# Redesigning a minibinder against the growth inhibitor PemK

The starting design was a helical minibinder of 90 residues, and its target was the growth inhibitor PemK from Pseudonocardiales. No binder here was made or assayed, so every structure and every effect on binding is a prediction.

Target sequence: MRRGELWRSPSSIRDRVVLLVTSQTLIDQGVTMLYAVEATADDPGPSLLTIPVLVAGQQHWLNIQRGLTRVYRGNLTESYGMAGPAVLEQLDALLRVALDL

Starting binder sequence: MKLSPAEAERYKRIIREIVRALERELERLERNPGAVELSDEAVKAEIDLQELEDEVPLENYPEEVAREYRRAARLLEEARRRIRRARAAA

The binder lay against PemK mainly through its second helix. Binder residues D40 through Q50 faced target T32, M33 and the strand from T69 to Y72. Binder D48, E51, L52 and E55 met the target's S11–R14 loop and nearby R16, joined by R10 and I14 from the first helix. Each step mutated the working design, the best so far, and was compared with it.

## Step 1: D40T and Q50D

This pair ranked far worse. Binder D40 had hydrogen-bonded to target T32, and Q50 to target T69 and R70. The mutations shortened both side chains and moved a negative charge along the helix. The variant had no reliable placement, and this step alone could not separate their effects.

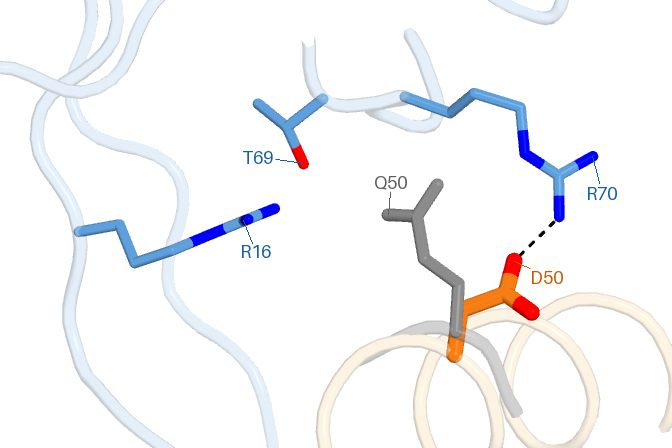
Q50D near target R16, T69 and R70, with the old side chain gray, the new one orange and target residues blue. Each close-up shows one of several predicted models, with close polar atoms joined by dashes; the text goes by what most predictions agree on, which may be fewer bonds.

## Step 2: V43L and E46W

Together, V43L and E46W were expected to hurt badly. Binder V43 had rested against target T32 and M33, while E46 formed a salt bridge with target R70. Added bulk or lost charge might explain why the complex became uncertain.

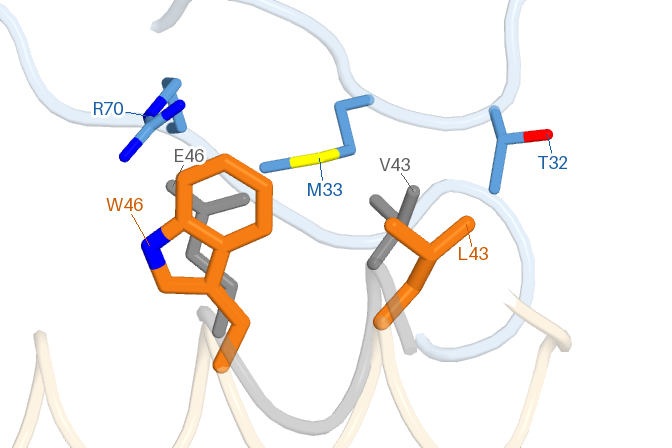
V43L and E46W with target T32, M33 and R70.

## Step 3: Q50V and E51W

The variant ranked worse. Valine could not reproduce the side-chain hydrogen bonds of binder Q50, and tryptophan could not replace E51's salt bridge to target R16. Either loss could have mattered, but the modelled arrangement was too doubtful to tell.

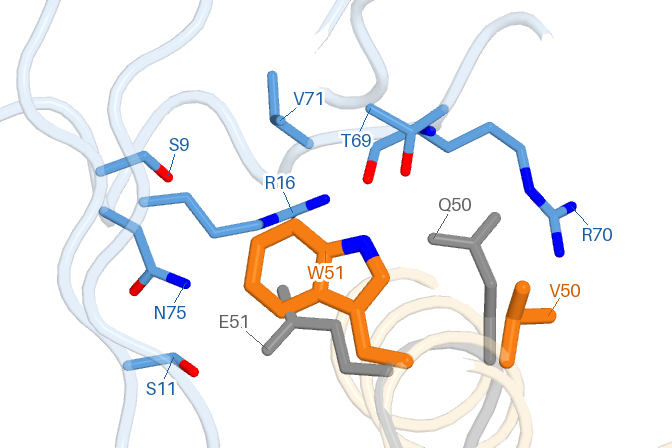
Q50V and E51W, overlaid on the earlier pose, with target S9, S11, R16, T69, R70, V71 and N75.

## Step 4: Q50D

On its own, Q50D ranked better and entered the working design. The binder gave up glutamine's hydrogen bonds to target T69 and R70 for a salt bridge with R70, suggesting that a complementary charge was worth more here. This also pointed to D40T, alone or in combination, as the trouble in step 1.

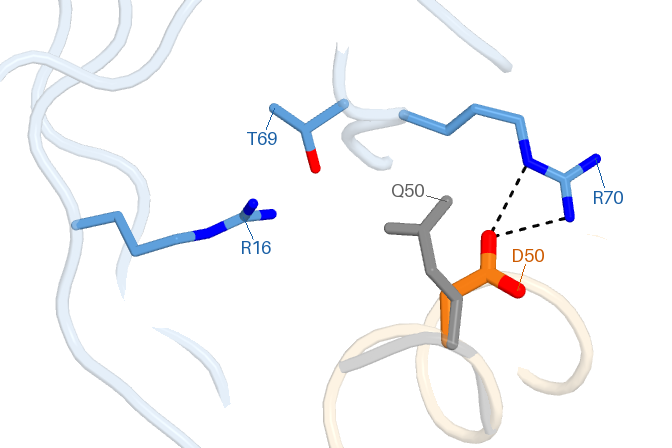
Q50D beside target R16, T69 and R70.

## Step 5: E51K

E51K was expected to hurt severely. The binder's glutamate had hydrogen-bonded to target S11 and paired with target R16. Lysine brought a positive charge to an arginine-bearing patch, probably replacing attraction with repulsion, and no dependable pose emerged.

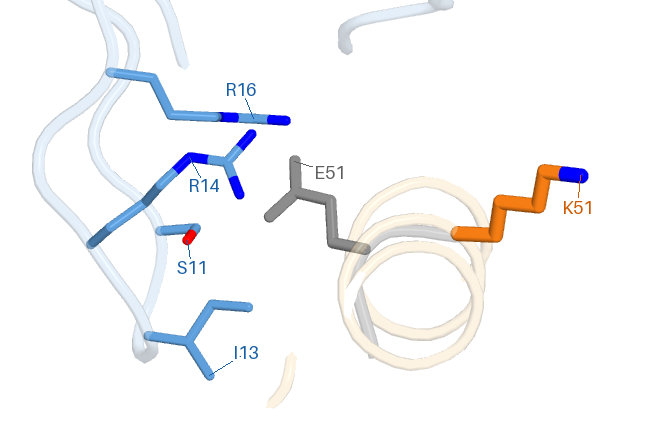
E51K with target S11, I13, R14 and R16.

## Step 6: V43R and D50V

These mutations ranked far below the working design. Binder position 43 traded a compact contact with target T32 and M33 for a long, charged side chain, while position 50 lost the acid that paired with target R70. The binder's placement was unclear, and neither mutation could be singled out.

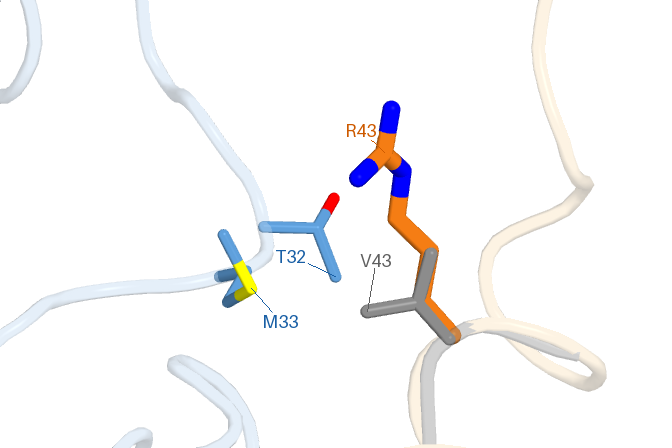
V43R, superimposed on the earlier pose, near target T32 and M33.

## Step 7: E51L

Leucine at position 51 ranked far worse. It still lay against target I13 and R16, but the hydrogen bond to S11 and the salt bridge to R16 were gone. Elsewhere, binder V43 lost touch with target M33, and binder D54 gained a salt bridge with target R66. Filling the space at 51 was apparently no substitute for glutamate's polar interactions.

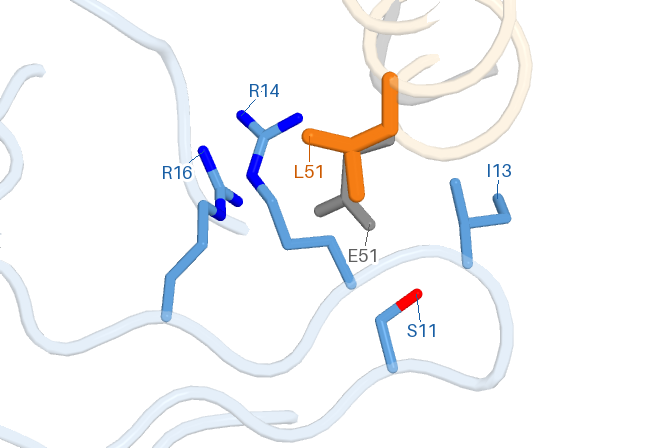
E51L among target S11, I13, R14 and R16.

## Step 8: I47M

A large penalty was predicted for I47M. Binder I47 had nestled among target M33, R70, V71 and Y72. Methionine is also hydrophobic, but longer and unbranched, so shape may explain why the variant found no convincing fit.

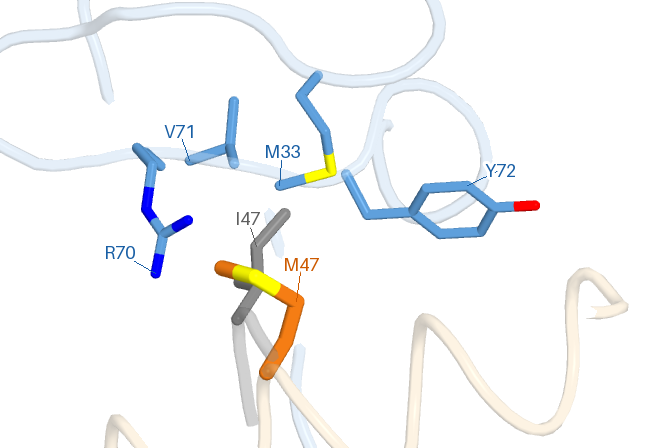
I47M with target M33, R70, V71 and Y72.

## Step 9: D40I

The D40I variant ranked far worse, and its position on the target was unresolved. Isoleucine's side chain could not make the hydrogen bond that binder D40 had formed with target T32. Threonine, tried in step 1, can hydrogen-bond, so aspartate's charge or geometry may also have mattered.

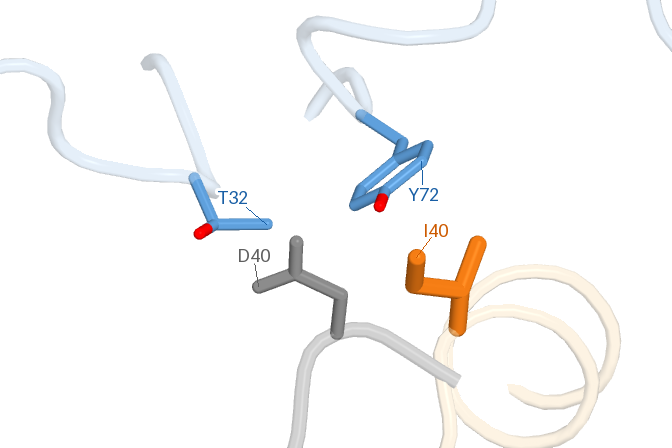
D40I near target T32 and Y72.

## Step 10: D40R

D40R was expected to hurt greatly. It replaced the binder's short hydrogen-bond acceptor beside target T32 with a long, positive donor, and the complex could not be modelled with confidence. The substitutions at 40 together suggested a preference for a small acid.

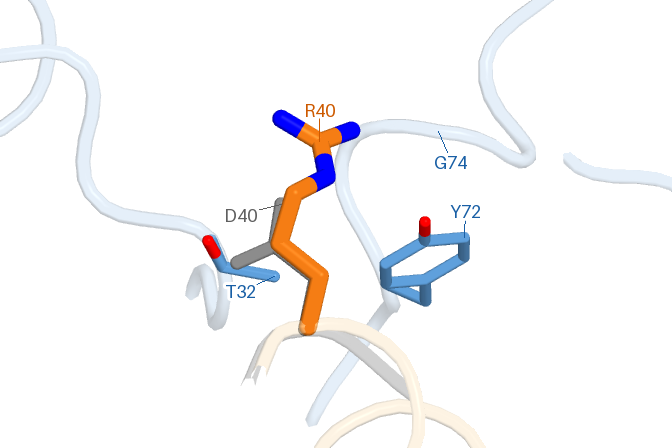
D40R, laid onto the earlier pose, with target T32, Y72 and G74.

## Step 11: D54E

D54E was expected to help, and it was carried forward alongside Q50D. Binder D54 already formed a salt bridge with target R14. Glutamate, one methylene longer, kept that bridge and also packed against the arginine, while binder E51 gained its own bridge to R14. The extra reach plausibly let the acids gather more closely around this target residue.

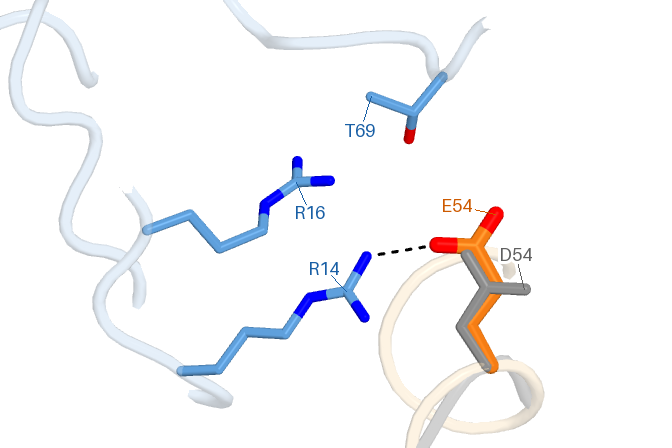
D54E beside target R14, R16 and T69.

## Step 12: E51N

With E51N, the design ranked far worse and lacked a trustworthy pose. Binder E51 had been bridging target R14 and R16 while hydrogen-bonding to S11. Asparagine is polar, but shorter and neutral. Taken with the lysine and leucine results, this suggested that the site needed negative charge, perhaps at glutamate's length.

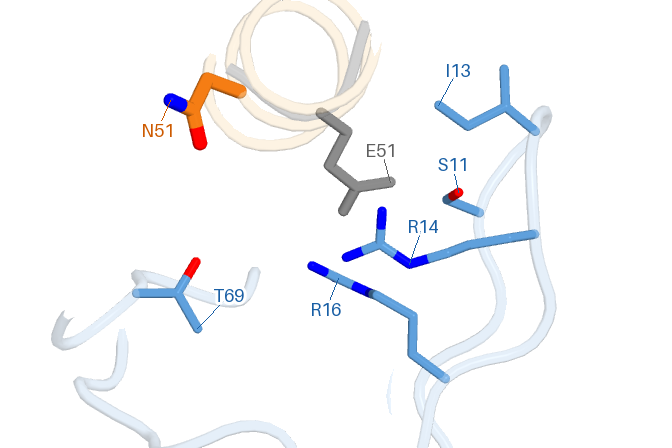
E51N with target S11, I13, R14, R16 and T69.

## Step 13: R10I and D48E

This combination was expected to hurt substantially. Binder R10 had hydrogen-bonded to the backbone of target S12 and I13, which isoleucine's side chain cannot do. Binder D48 had touched I13, and glutamate might have crowded it. With both changed and the docking uncertain, the cause stayed open.

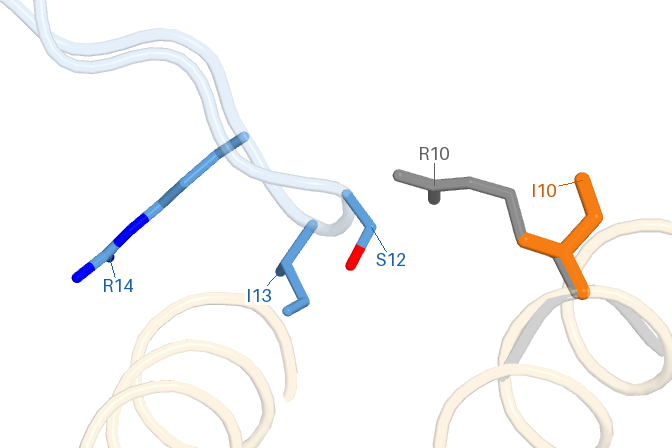
R10I, overlaid on the earlier pose, near target S12, I13 and R14.

## Step 14: K44M

K44M ranked far worse. Binder K44 had lain against target Y72, and methionine offered a similar shape without the charged amine. No credible pose resulted. Lysine's charge may have mattered, though the packing contact alone did not explain the loss.

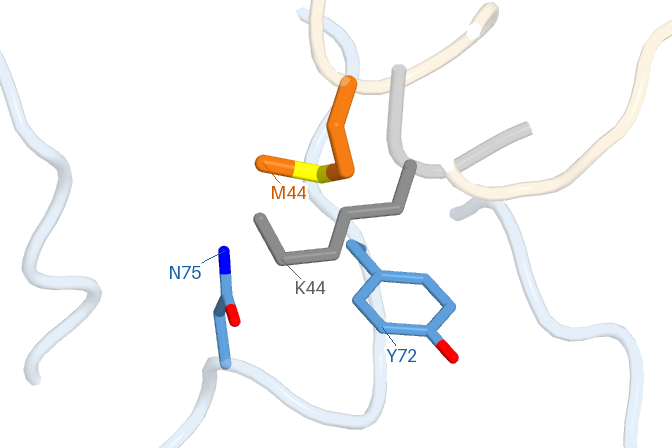
K44M with target Y72 and N75.

## Step 15: I47V and L52M

The pair ranked better, and both mutations joined the working design. The smaller binder V47 kept contact with target R70, V71 and Y72 but no longer reached M33. Binder M52 packed against target I13, as leucine had. Meanwhile, binder D40 moved its hydrogen bond and packing from target T32 to Y72, and binder V43 also reached Y72. The helix may have settled more snugly around the tyrosine, but neither mutation was tried alone.

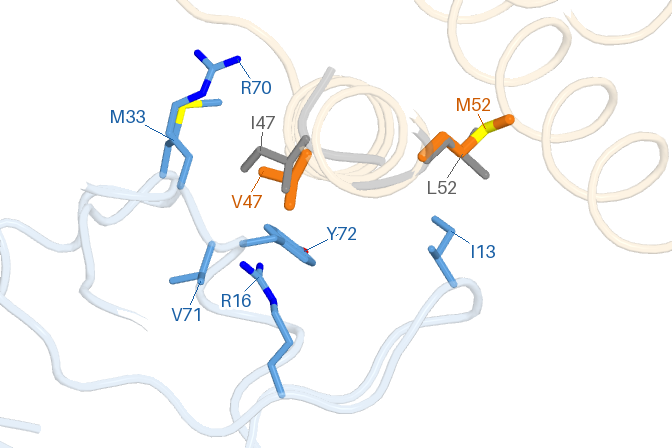
I47V and L52M with target I13, R16, M33, R70, V71 and Y72.

## Step 16: I14F and K44M

These two were expected to hurt heavily. Binder I14 had sat against target S12 and I13, where phenylalanine added bulk, and K44 had contacted target Y72. The binding arrangement became unreliable. Since K44M alone had already ranked far worse, little could be inferred about I14F.

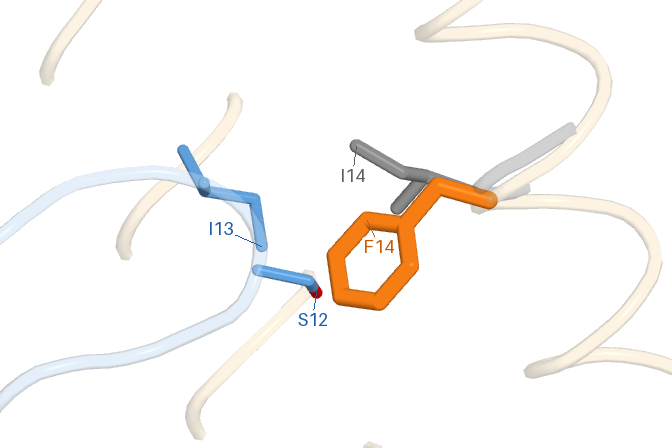
I14F, superimposed on the earlier pose, beside target S12 and I13.

## Step 17: D50N

D50N ranked far below the working design. Asparagine, nearly aspartate's shape but uncharged, lost the salt bridge to target R70 and only grazed T69 and R70. The binder also lost D40's hydrogen bond to target Y72, E46's packing on R70 and E51's bridge to R14. Charge therefore seemed important at 50; the original neutral glutamine may have partly compensated through its longer reach.

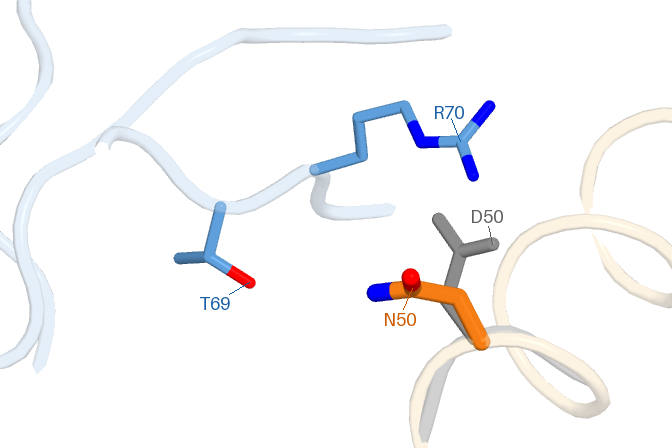
D50N near target T69 and R70.

## Step 18: K44L

Leucine at position 44 was expected to hurt considerably, and it left the binder's placement in doubt. As with methionine, a hydrophobic side chain did not stand in for binder K44 against target Y72. Both removed the amine, a plausible but unconfirmed common cause.

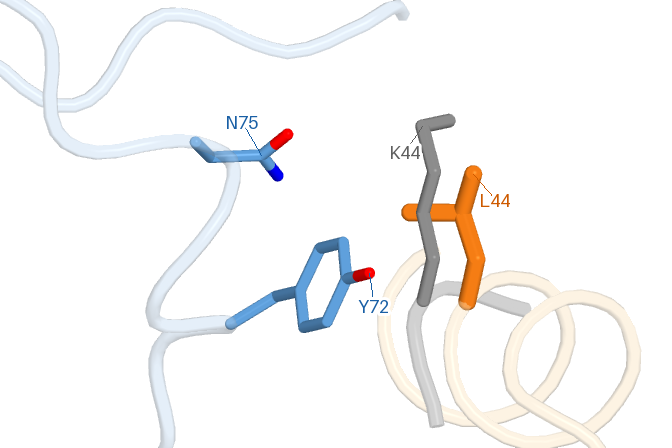
K44L with target Y72 and N75.

## The final design

The best design came from step 15 and carried I47V, Q50D, L52M and D54E. It ranked far better than the start, with a confidently predicted interface.

Final binder sequence: MKLSPAEAERYKRIIREIVRALERELERLERNPGAVELSDEAVKAEVDLDEMEEEVPLENYPEEVAREYRRAARLLEEARRRIRRARAAA

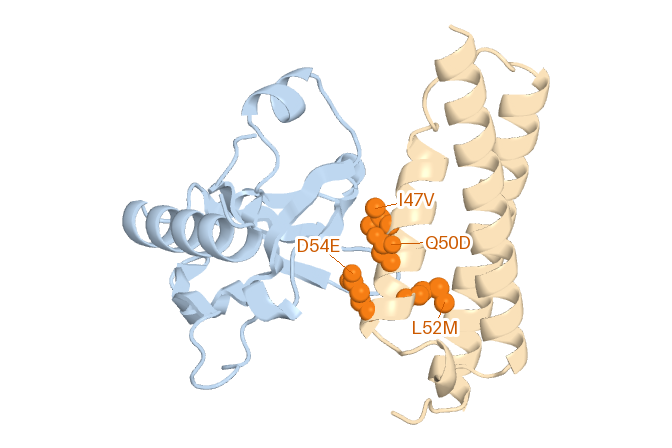
The final complex, with the target pale blue, the binder pale orange and side chains that differ from the start as orange spheres.

## What PemK wants from a binder

The predictions favored acids facing the target's arginines: binder E46 and D50 at R70, E51 at R14 and R16, and E54 and E55 at R14. The evidence was clearest at 50, 51 and 54.

Around target M33 and the R70–Y72 strand, they favored compact, branched side chains at binder 43 and 47, with D40 and K44 against Y72. At the target's S12–I13 loop, the best design used binder R10 for backbone hydrogen bonds and I14, D48 and M52 for packing, though none was tested alone.

The predictions argued against removing the negative charge at binder 50 or 51, replacing D40, lengthening 47 to methionine, or making 44 hydrophobic.